Editing a minibinder against an actinomycete NADP oxidoreductase

The starting design is a 75-residue minibinder with this sequence: MSDDFFELLAETAELLVRKLSESDDKDIIVILFRSPNKDGGKKRYVIRFPVGKDRVVTLESDDPKELFKELEKYR

Its target is an NADP oxidoreductase from Actinomycetes: MPVVAQYGDALAGKVIVDISNPFNSTFDGLAHREETSIAQEVAKAAPASASVVKAFNTVFRHVLEKGRPNVFLAGDNPQAKANVEGFIESLGLRPLDVGGLKMAHWLEGAGVVTVGLANHGVGNLDFALSITELPV

A model of the two together, with the target as the first chain:
Amino acid sequence: MPVVAQYGDALAGKVIVDISNPFNSTFDGLAHREETSIAQEVAKAAPASASVVKAFNTVFRHVLEKGRPNVFLAGDNPQAKANVEGFIESLGLRPLDVGGLKMAHWLEGAGVVTVGLANHGVGNLDFALSITELPV
Amino acid sequence: MSDDFFELLAETAELLVRKLSESDDKDIIVILFRSPNKDGGKKRYVIRFPVGKDRVVTLESDDPKELFKELEKYR
């Protein structure tokens, strides 16, 4: 594991949050074909002292401002995820951790599902995916 | 006018960065990837982050490592 003391010293303890949806040109899939994600590619470029978290890719501004969406997150560093969870909670929203950074691929897939629903009658992205829980 | 999903994503990033600034959070940096659909001349990666209490900085590059190196100037 390369620890680049000169590269990234100023980024120690920073959390890079990838909110991207790399849709293909027809918006029915992802531009990349493998089980990678933008978050995983960003993590390859980031200095080892910084952490990458995937979050917020399944919600757009209007839903964040007007609604109470769940916010899904993925990442490999527990403290980095805790920091992002704290930020999500500060917005009055519920964070839902889906696991390690490899899950970012599947969160990008959830972005595709959201667009698929919008294109098949649900709405103009005035919604977001959330979990439904049985009553306690 | 651009109507693509990147502009919707950029609007979301703007909101998140404003909230980070209001909470004085200096540890979270937002990165966006620009879809190749509409932008032969535009950079693929965009980061946005607050500097101080009033300022938001936007950096763009085709290489995310260059963004992280430039970000170091804003410690």
């Amino acid at each position: 594991m390369p620890v680049v003391a000169q590269y990234g010293d100023a980024l120690a303890g920073k959390v890079i949050v990838d909110i991207s949806n790399p849709f293909n040109s027809t918006f029915d899939g992802l531009a990349h074909r493998e089980e990678t994600s933008i978050a995983q590619e960003v993590a390859k470029a980031a200095p080892a002292s910084a952490s990458v978290v995937k979050a917020f890719n399944t919600v757009f501004r209007h839903v964040l401002e007007k609604g109470r969406p769940n916010v899904f997150l993925a990442g490999d560093n527990p403290q980095a995820k805790a920091n992002v969870e704290g930020f999500i909670e500060s917005l009055g929203l519920r964070p839902l951790d889906v696991g390690g950074l490899k899950m970012a691929h599947w969160l990008e897939g959830a972005g595709v599902v959201t667009v698929g629903l919008a294109n098949h009658g649900v709405g103009n992205l005035d919604f977001a995916l959330s979990i439904t829980e049985l009553p306690v | 006018m651009s109507d693509d999903f990147f502009e919707l994503l950029a609007e979301t990033a703007e909101l998140l960065v404003r909230k980070l600034s209001e909470s004085d959070d200096k540890d979270i940096i937002v990165i966006l990837f620009r879809s190749p659909n509409k932008d032969g001349g535009k950079k693929r990666y965009v980061i946005r982050f607050p500097v101080g209490k009033d300022r938001v900085v936007t950096l763009e590059s085709d290489d995310p490592k260059e963004l992280f190196k430039e970000l170091e100037k804003y410690r």

All structures and binding outcomes here are computed predictions, not measurements.

The binder's first strand, I28 to F33, pairs with the target's V15 to S20 through backbone hydrogen bonds. On one side, the binder's first helix lays F5, L8, L9, L15, L16 and L20 across a largely hydrophobic surface that includes target F23, F27, F56, F60 and F87. On the other, its second helix sets F68 among target Y7, L11, I16, V42, A45, A46 and P47. Each round edits the current lead, the best design so far, and only edits that improve on it are carried forward.

1. Is F33A predicted to make this a weaker binder? Result: No, predicted binding is about the same, and the starting design remains the lead. Alanine at the end of the binder's first strand gives up the ring's contact with target P22, but still touches target I38 and keeps the backbone hydrogen bond to target S20. The phenyl ring appears dispensable.

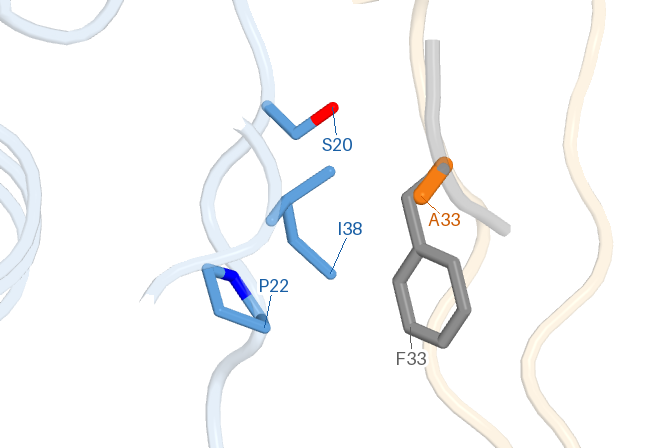
F33A beside target S20, P22 and I38, with the old side chain gray, the new one orange and target residues blue. Here and below, any dashes link polar atoms that lie close in one sampled model; only those that persist from model to model count as bonds in the text.

2. The claim is that Y45G makes a better binder: do the predictions agree? Result: They disagree; it is predicted to bind worse. Y45, on the binder's second strand, rests against target V42, whereas glycine makes no lasting contact. Lost packing may be the cause, and glycine's flexibility may also make it a poor fit for a strand.

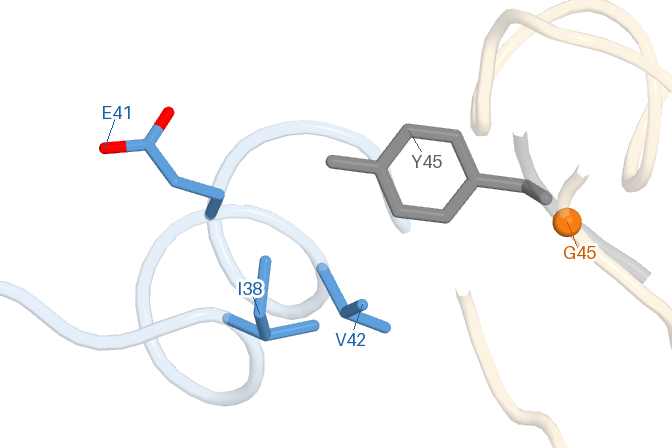
Y45G with target I38, E41 and V42.

3. Does F33Y compromise predicted binding relative to the current lead? Result: No, it is a predicted improvement, and F33Y is carried forward. Like phenylalanine, tyrosine lies against target P22 and I38 while its backbone bonds to target S20. Elsewhere, the binder's second helix loses touch with target Y7, and binder K65 now meets target A45. The added hydroxyl shows no new partner, so the contacts leave the gain unexplained.

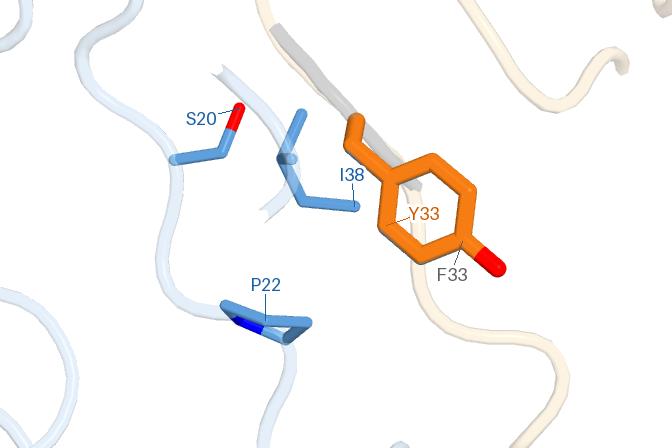
F33Y with target S20, P22 and I38.

4. What is the expected outcome of D3F with V30L? Result: Probably improved binding, and both edits join F33Y in the current lead. In the binder's opening loop, an aspartate with no steady partner becomes a phenylalanine that reaches target N124 and L125. On the first strand, L30 leans on target V17 where valine met I19. Binder S35 and P36 gain contacts along target P22, F23 and S25, while binder E14 loses its salt bridge to target R61 and binder Y45 leaves target V42. Extra hydrophobic coverage plausibly helps, but neither edit can be credited alone.

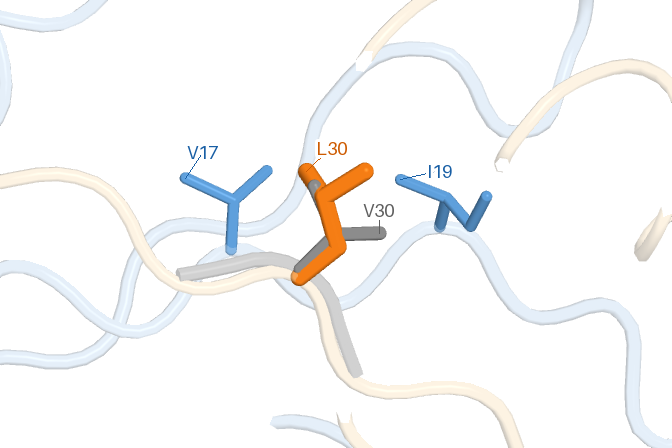
V30L with target V17 and I19.

5. Which way, if any, does F5Y move predicted binding? Result: Neither way, so the edit is not kept. Near the start of the binder's first helix, the ring stays against target F23 and F27. It trades target V115 and L125 for contact with F60 and hydrogen bonds to N21, an exchange that seems to come out even.

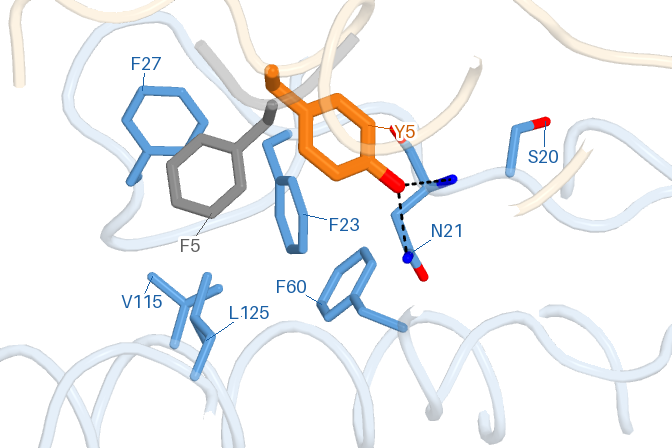
F5Y among target N21, F23, F27, F60, V115 and L125.

6. Are D25L and P64L together expected to weaken binding? Result: No, computed binding is essentially unchanged, and the current lead stands. The binder's new loop leucine, L25, reaches target F87, and its L64 in the second helix adds target V42 to the existing contact with A45. Binder I28, however, loses target V17 and V84, which may offset the added packing.

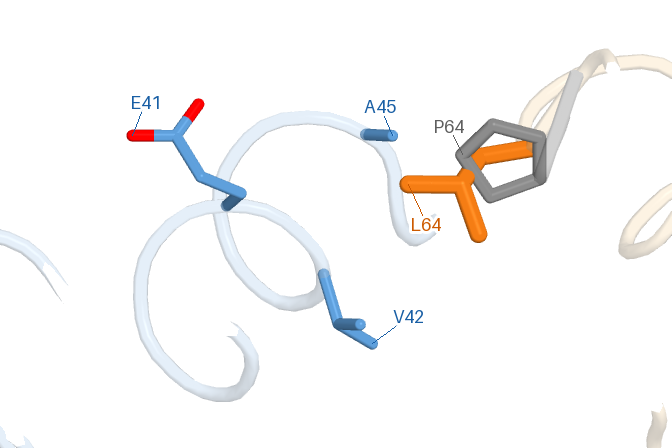
P64L with target E41, V42 and A45.

7. Do the predictions support the claim that F5L with L20P beats the current lead? Result: No, the pair is predicted to bind far worse. Binder L5 keeps target F23 and F27 but falls short of V115 and L125, without the replacement contacts that tyrosine makes. At the other end of the first helix, binder P20 and K19 both lose target F87. Proline lacks the backbone hydrogen that a helix uses for bonding, making it a likely contributor, though the two effects are not separated.

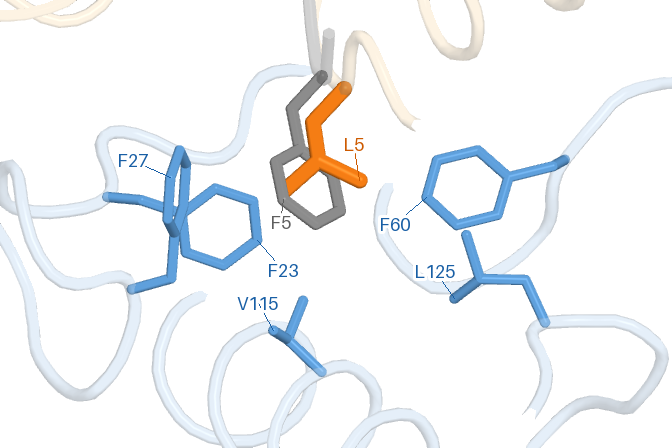
F5L with target F23, F27, F60, V115 and L125.

8. Does L15F compromise modelled binding? Result: No, it roughly matches the current lead, which keeps its leucine. Both side chains extend from the binder's first helix to target R61, L64 and E65. This partly charged patch apparently has room for a ring but offers it no new partner.

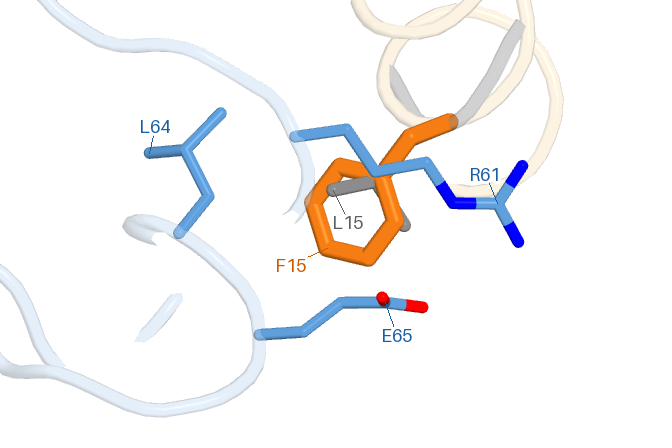
L15F with target R61, L64 and E65.

9. What binding outcome is expected from E22K? Result: Probably no change, and the edit is set aside. Position 22 of the binder's first helix has no steady contact with the target as either glutamate or lysine, which is presumably why reversing its charge matters so little.

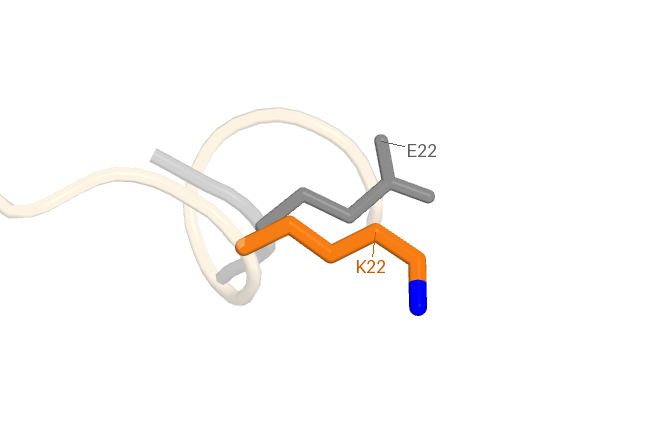
E22K, with no target residue close enough to be drawn.

10. In which direction, if any, do A13S and P36L shift binding? Result: No clear shift is predicted, so neither is kept. Position 13 in the binder's first helix only grazes target I19, as alanine or serine. In the loop after the first strand, binder L36 holds target S25 and F27 but loses F23, while binder L16 picks up target I19. These look like small, balanced changes.

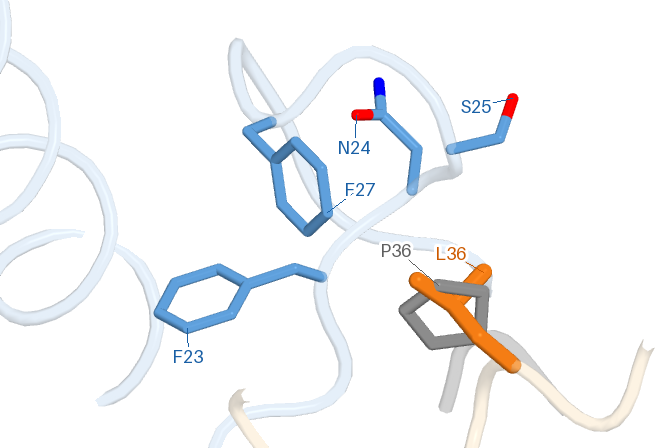
P36L with target F23, N24, S25 and F27.

11. Do A13V and L15V make a weaker binder in the predictions? Result: Yes, weaker, and both are dropped. In the binder's first helix, V13 now sits firmly against target I19, but the shorter V15 loses target R61 while keeping L64 and E65. Binder L9 also loses target S20. Valine branches close to the backbone and suits helices less well than alanine or leucine, so either edit could be responsible.

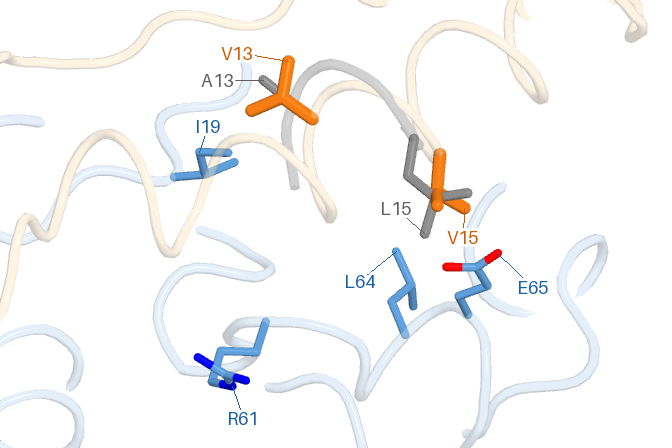
L15V and A13V with target I19, R61, L64 and E65.

12. Suppose F5W is said to bind better than the current lead: agree or disagree? Result: Disagree; it is predicted to be about equal, and binder F5 stays. Tryptophan retains target F23, F27, V115 and L125 and adds F60. Together with F5Y, this suggests that the site accepts different aromatic rings without rewarding extra size.

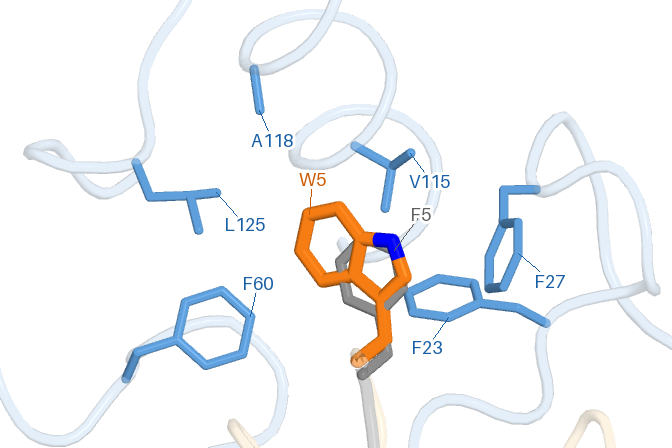
F5W with target F23, F27, F60, V115, A118 and L125.

13. Is L8M predicted to compromise binding? Result: No, it comes out level with the current lead and is not adopted. From the binder's first helix, the longer, flexible methionine keeps target F60 and also reaches L125. Meanwhile binder S35 and P36 lose contacts with target P22, F23 and S25, possibly cancelling any benefit.

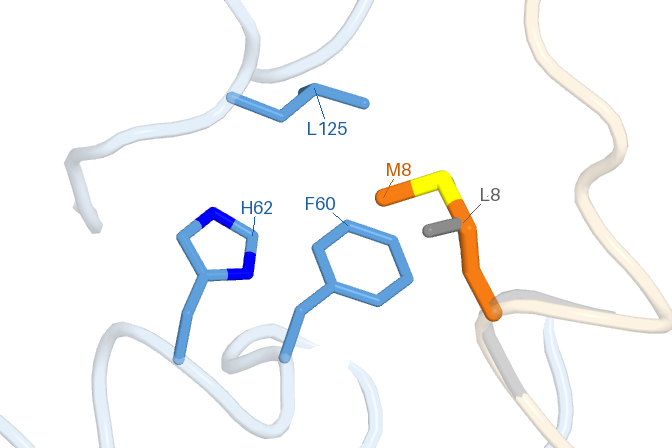
L8M with target F60, H62 and L125.

14. What is the expected outcome of L15H with F68H? Result: Probably greatly diminished binding. Binder H15 still touches target R61, L64 and E65. In the second helix, however, binder H68 keeps only target A46 and P47, losing L11, I16, V42 and A45. A smaller, more polar ring is a poor match for that hydrophobic pocket. This makes F68H the likelier cause, although it is not tried alone.

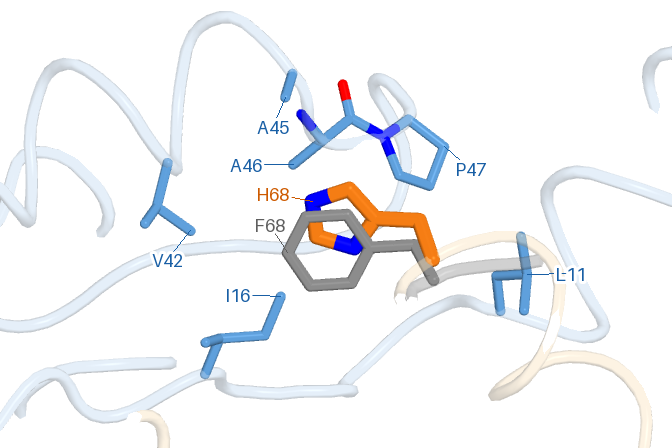
F68H with target L11, I16, V42, A45, A46 and P47.

15. Which way, if any, does binding move with E14W and L71M? Result: Downward; predicted binding deteriorates. E14 in the binder's first helix only brushes target R61, and tryptophan there finds no stable partner. In the second helix, binder M71 meets target L11 as leucine does. Binder S35 and P36 lose contacts with target P22, F23 and S25, but the same losses are tolerated with L8M, so the contacts give no clear explanation.

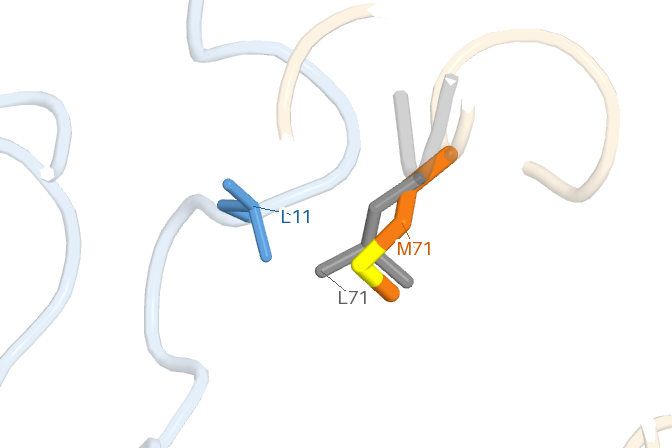
L71M with target L11.

16. Is F5Y with K38E expected to make a weaker binder? Result: No, modelled binding hardly changes, and the current lead is retained. Binder Y5 again gives up target V115 and L125 for F60 and hydrogen bonds to N21. Binder K38, in a loop, only skims target S25, so little seems to be lost when glutamate makes no steady contact there.

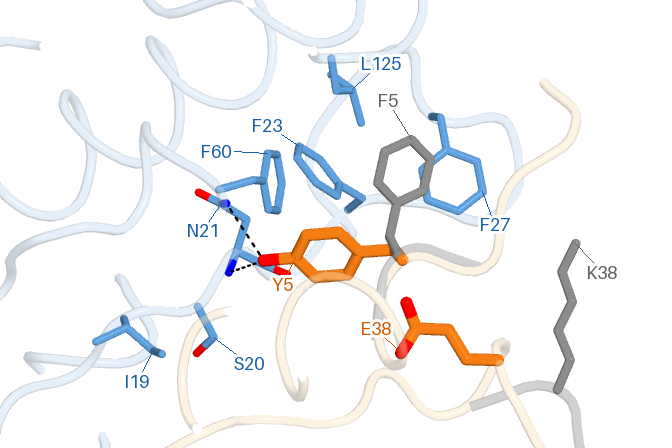
F5Y and K38E with target residues including N21, F23, F27, F60 and L125.

17. The claim is that L15I with I31K improves on the current lead: do the predictions agree? Result: They disagree; predicted binding is worse. Binder I15 keeps leucine's partners. On the first strand, binder K31 preserves the backbone pairing and the contacts with target I16, D18 and V42, and adds a salt bridge to D18 and a hydrogen bond to S20. Nearby, binder I29 and L30 lose their packing against target K14 and V17. Placing a charge beside hydrophobic residues may cost more than the new bonds repay, or isoleucine, branched like valine, may suit the helix less well.

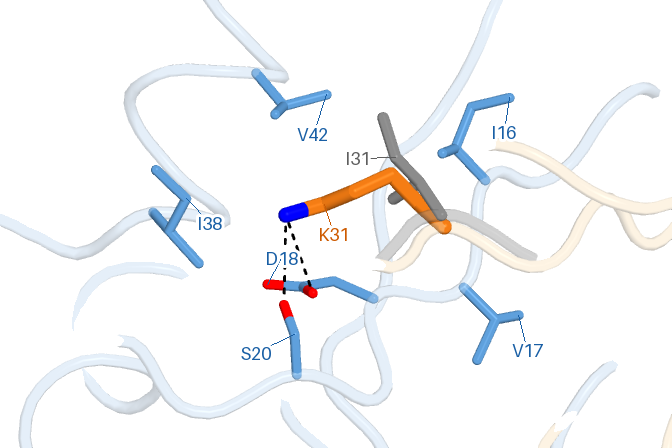
I31K with target I16, V17, D18, S20, I38 and V42.

18. Do E11A and P36I compromise computed binding? Result: No, they about match the current lead, and neither is kept. Binder A11 in the first helix still touches target R61, suggesting that the acidic group is not essential. Binder I36, like leucine in that loop, keeps target S25 and F27 and loses F23.

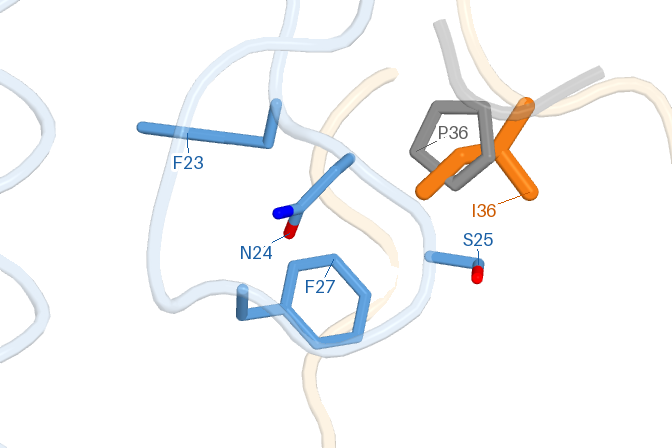
P36I with target F23, N24, S25 and F27.

The best design overall comes from round 4 and carries D3F, V30L and F33Y. It is predicted to bind far better than the starting design, with a confidently modelled interface.

Final sequence: MSFDFFELLAETAELLVRKLSESDDKDIILILYRSPNKDGGKKRYVIRFPVGKDRVVTLESDDPKELFKELEKYR

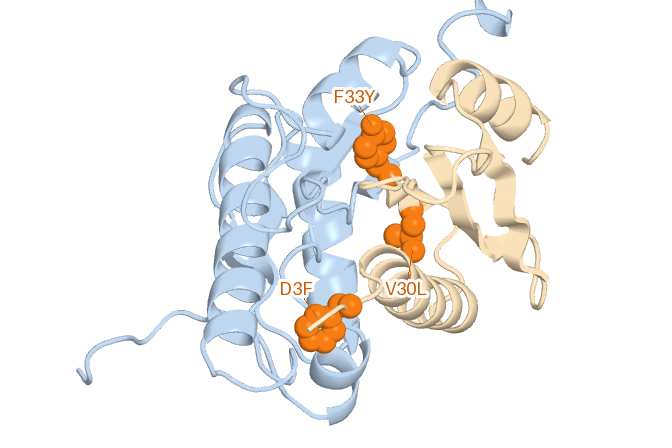
The final complex, with the target pale blue, the binder pale orange and the side chains that differ from the start as orange spheres.

What does this target want from a binder? The predictions favor a strand paired with target V15 to S20, flanked by hydrophobic helix faces. On that strand, the best design has aliphatic side chains at binder positions 28 to 32 and tyrosine at 33, the only edit to help on its own. Binder F3, against target N124 and L125, is favored jointly with binder L30.

In the binder's first helix, the predictions favor an aromatic ring at 5 for target F23 and F27, leucine or methionine at 8 for target F60, and leucine or phenylalanine at 15 for target R61, L64 and E65. Binder L16 and L20 cover target F87. In the second helix, a large nonpolar side chain at 68 appears to suit the pocket around target L11, I16 and V42.

The predictions argue against glycine at binder position 45. Less certainly, because these edits come in pairs, they also argue against proline or added valines in the first helix, histidine at 68, lysine at 31, and E14W combined with L71M. Charge reversals away from the core of the interface make little difference, and an extra contact or hydrogen bond does not by itself ensure better predicted binding.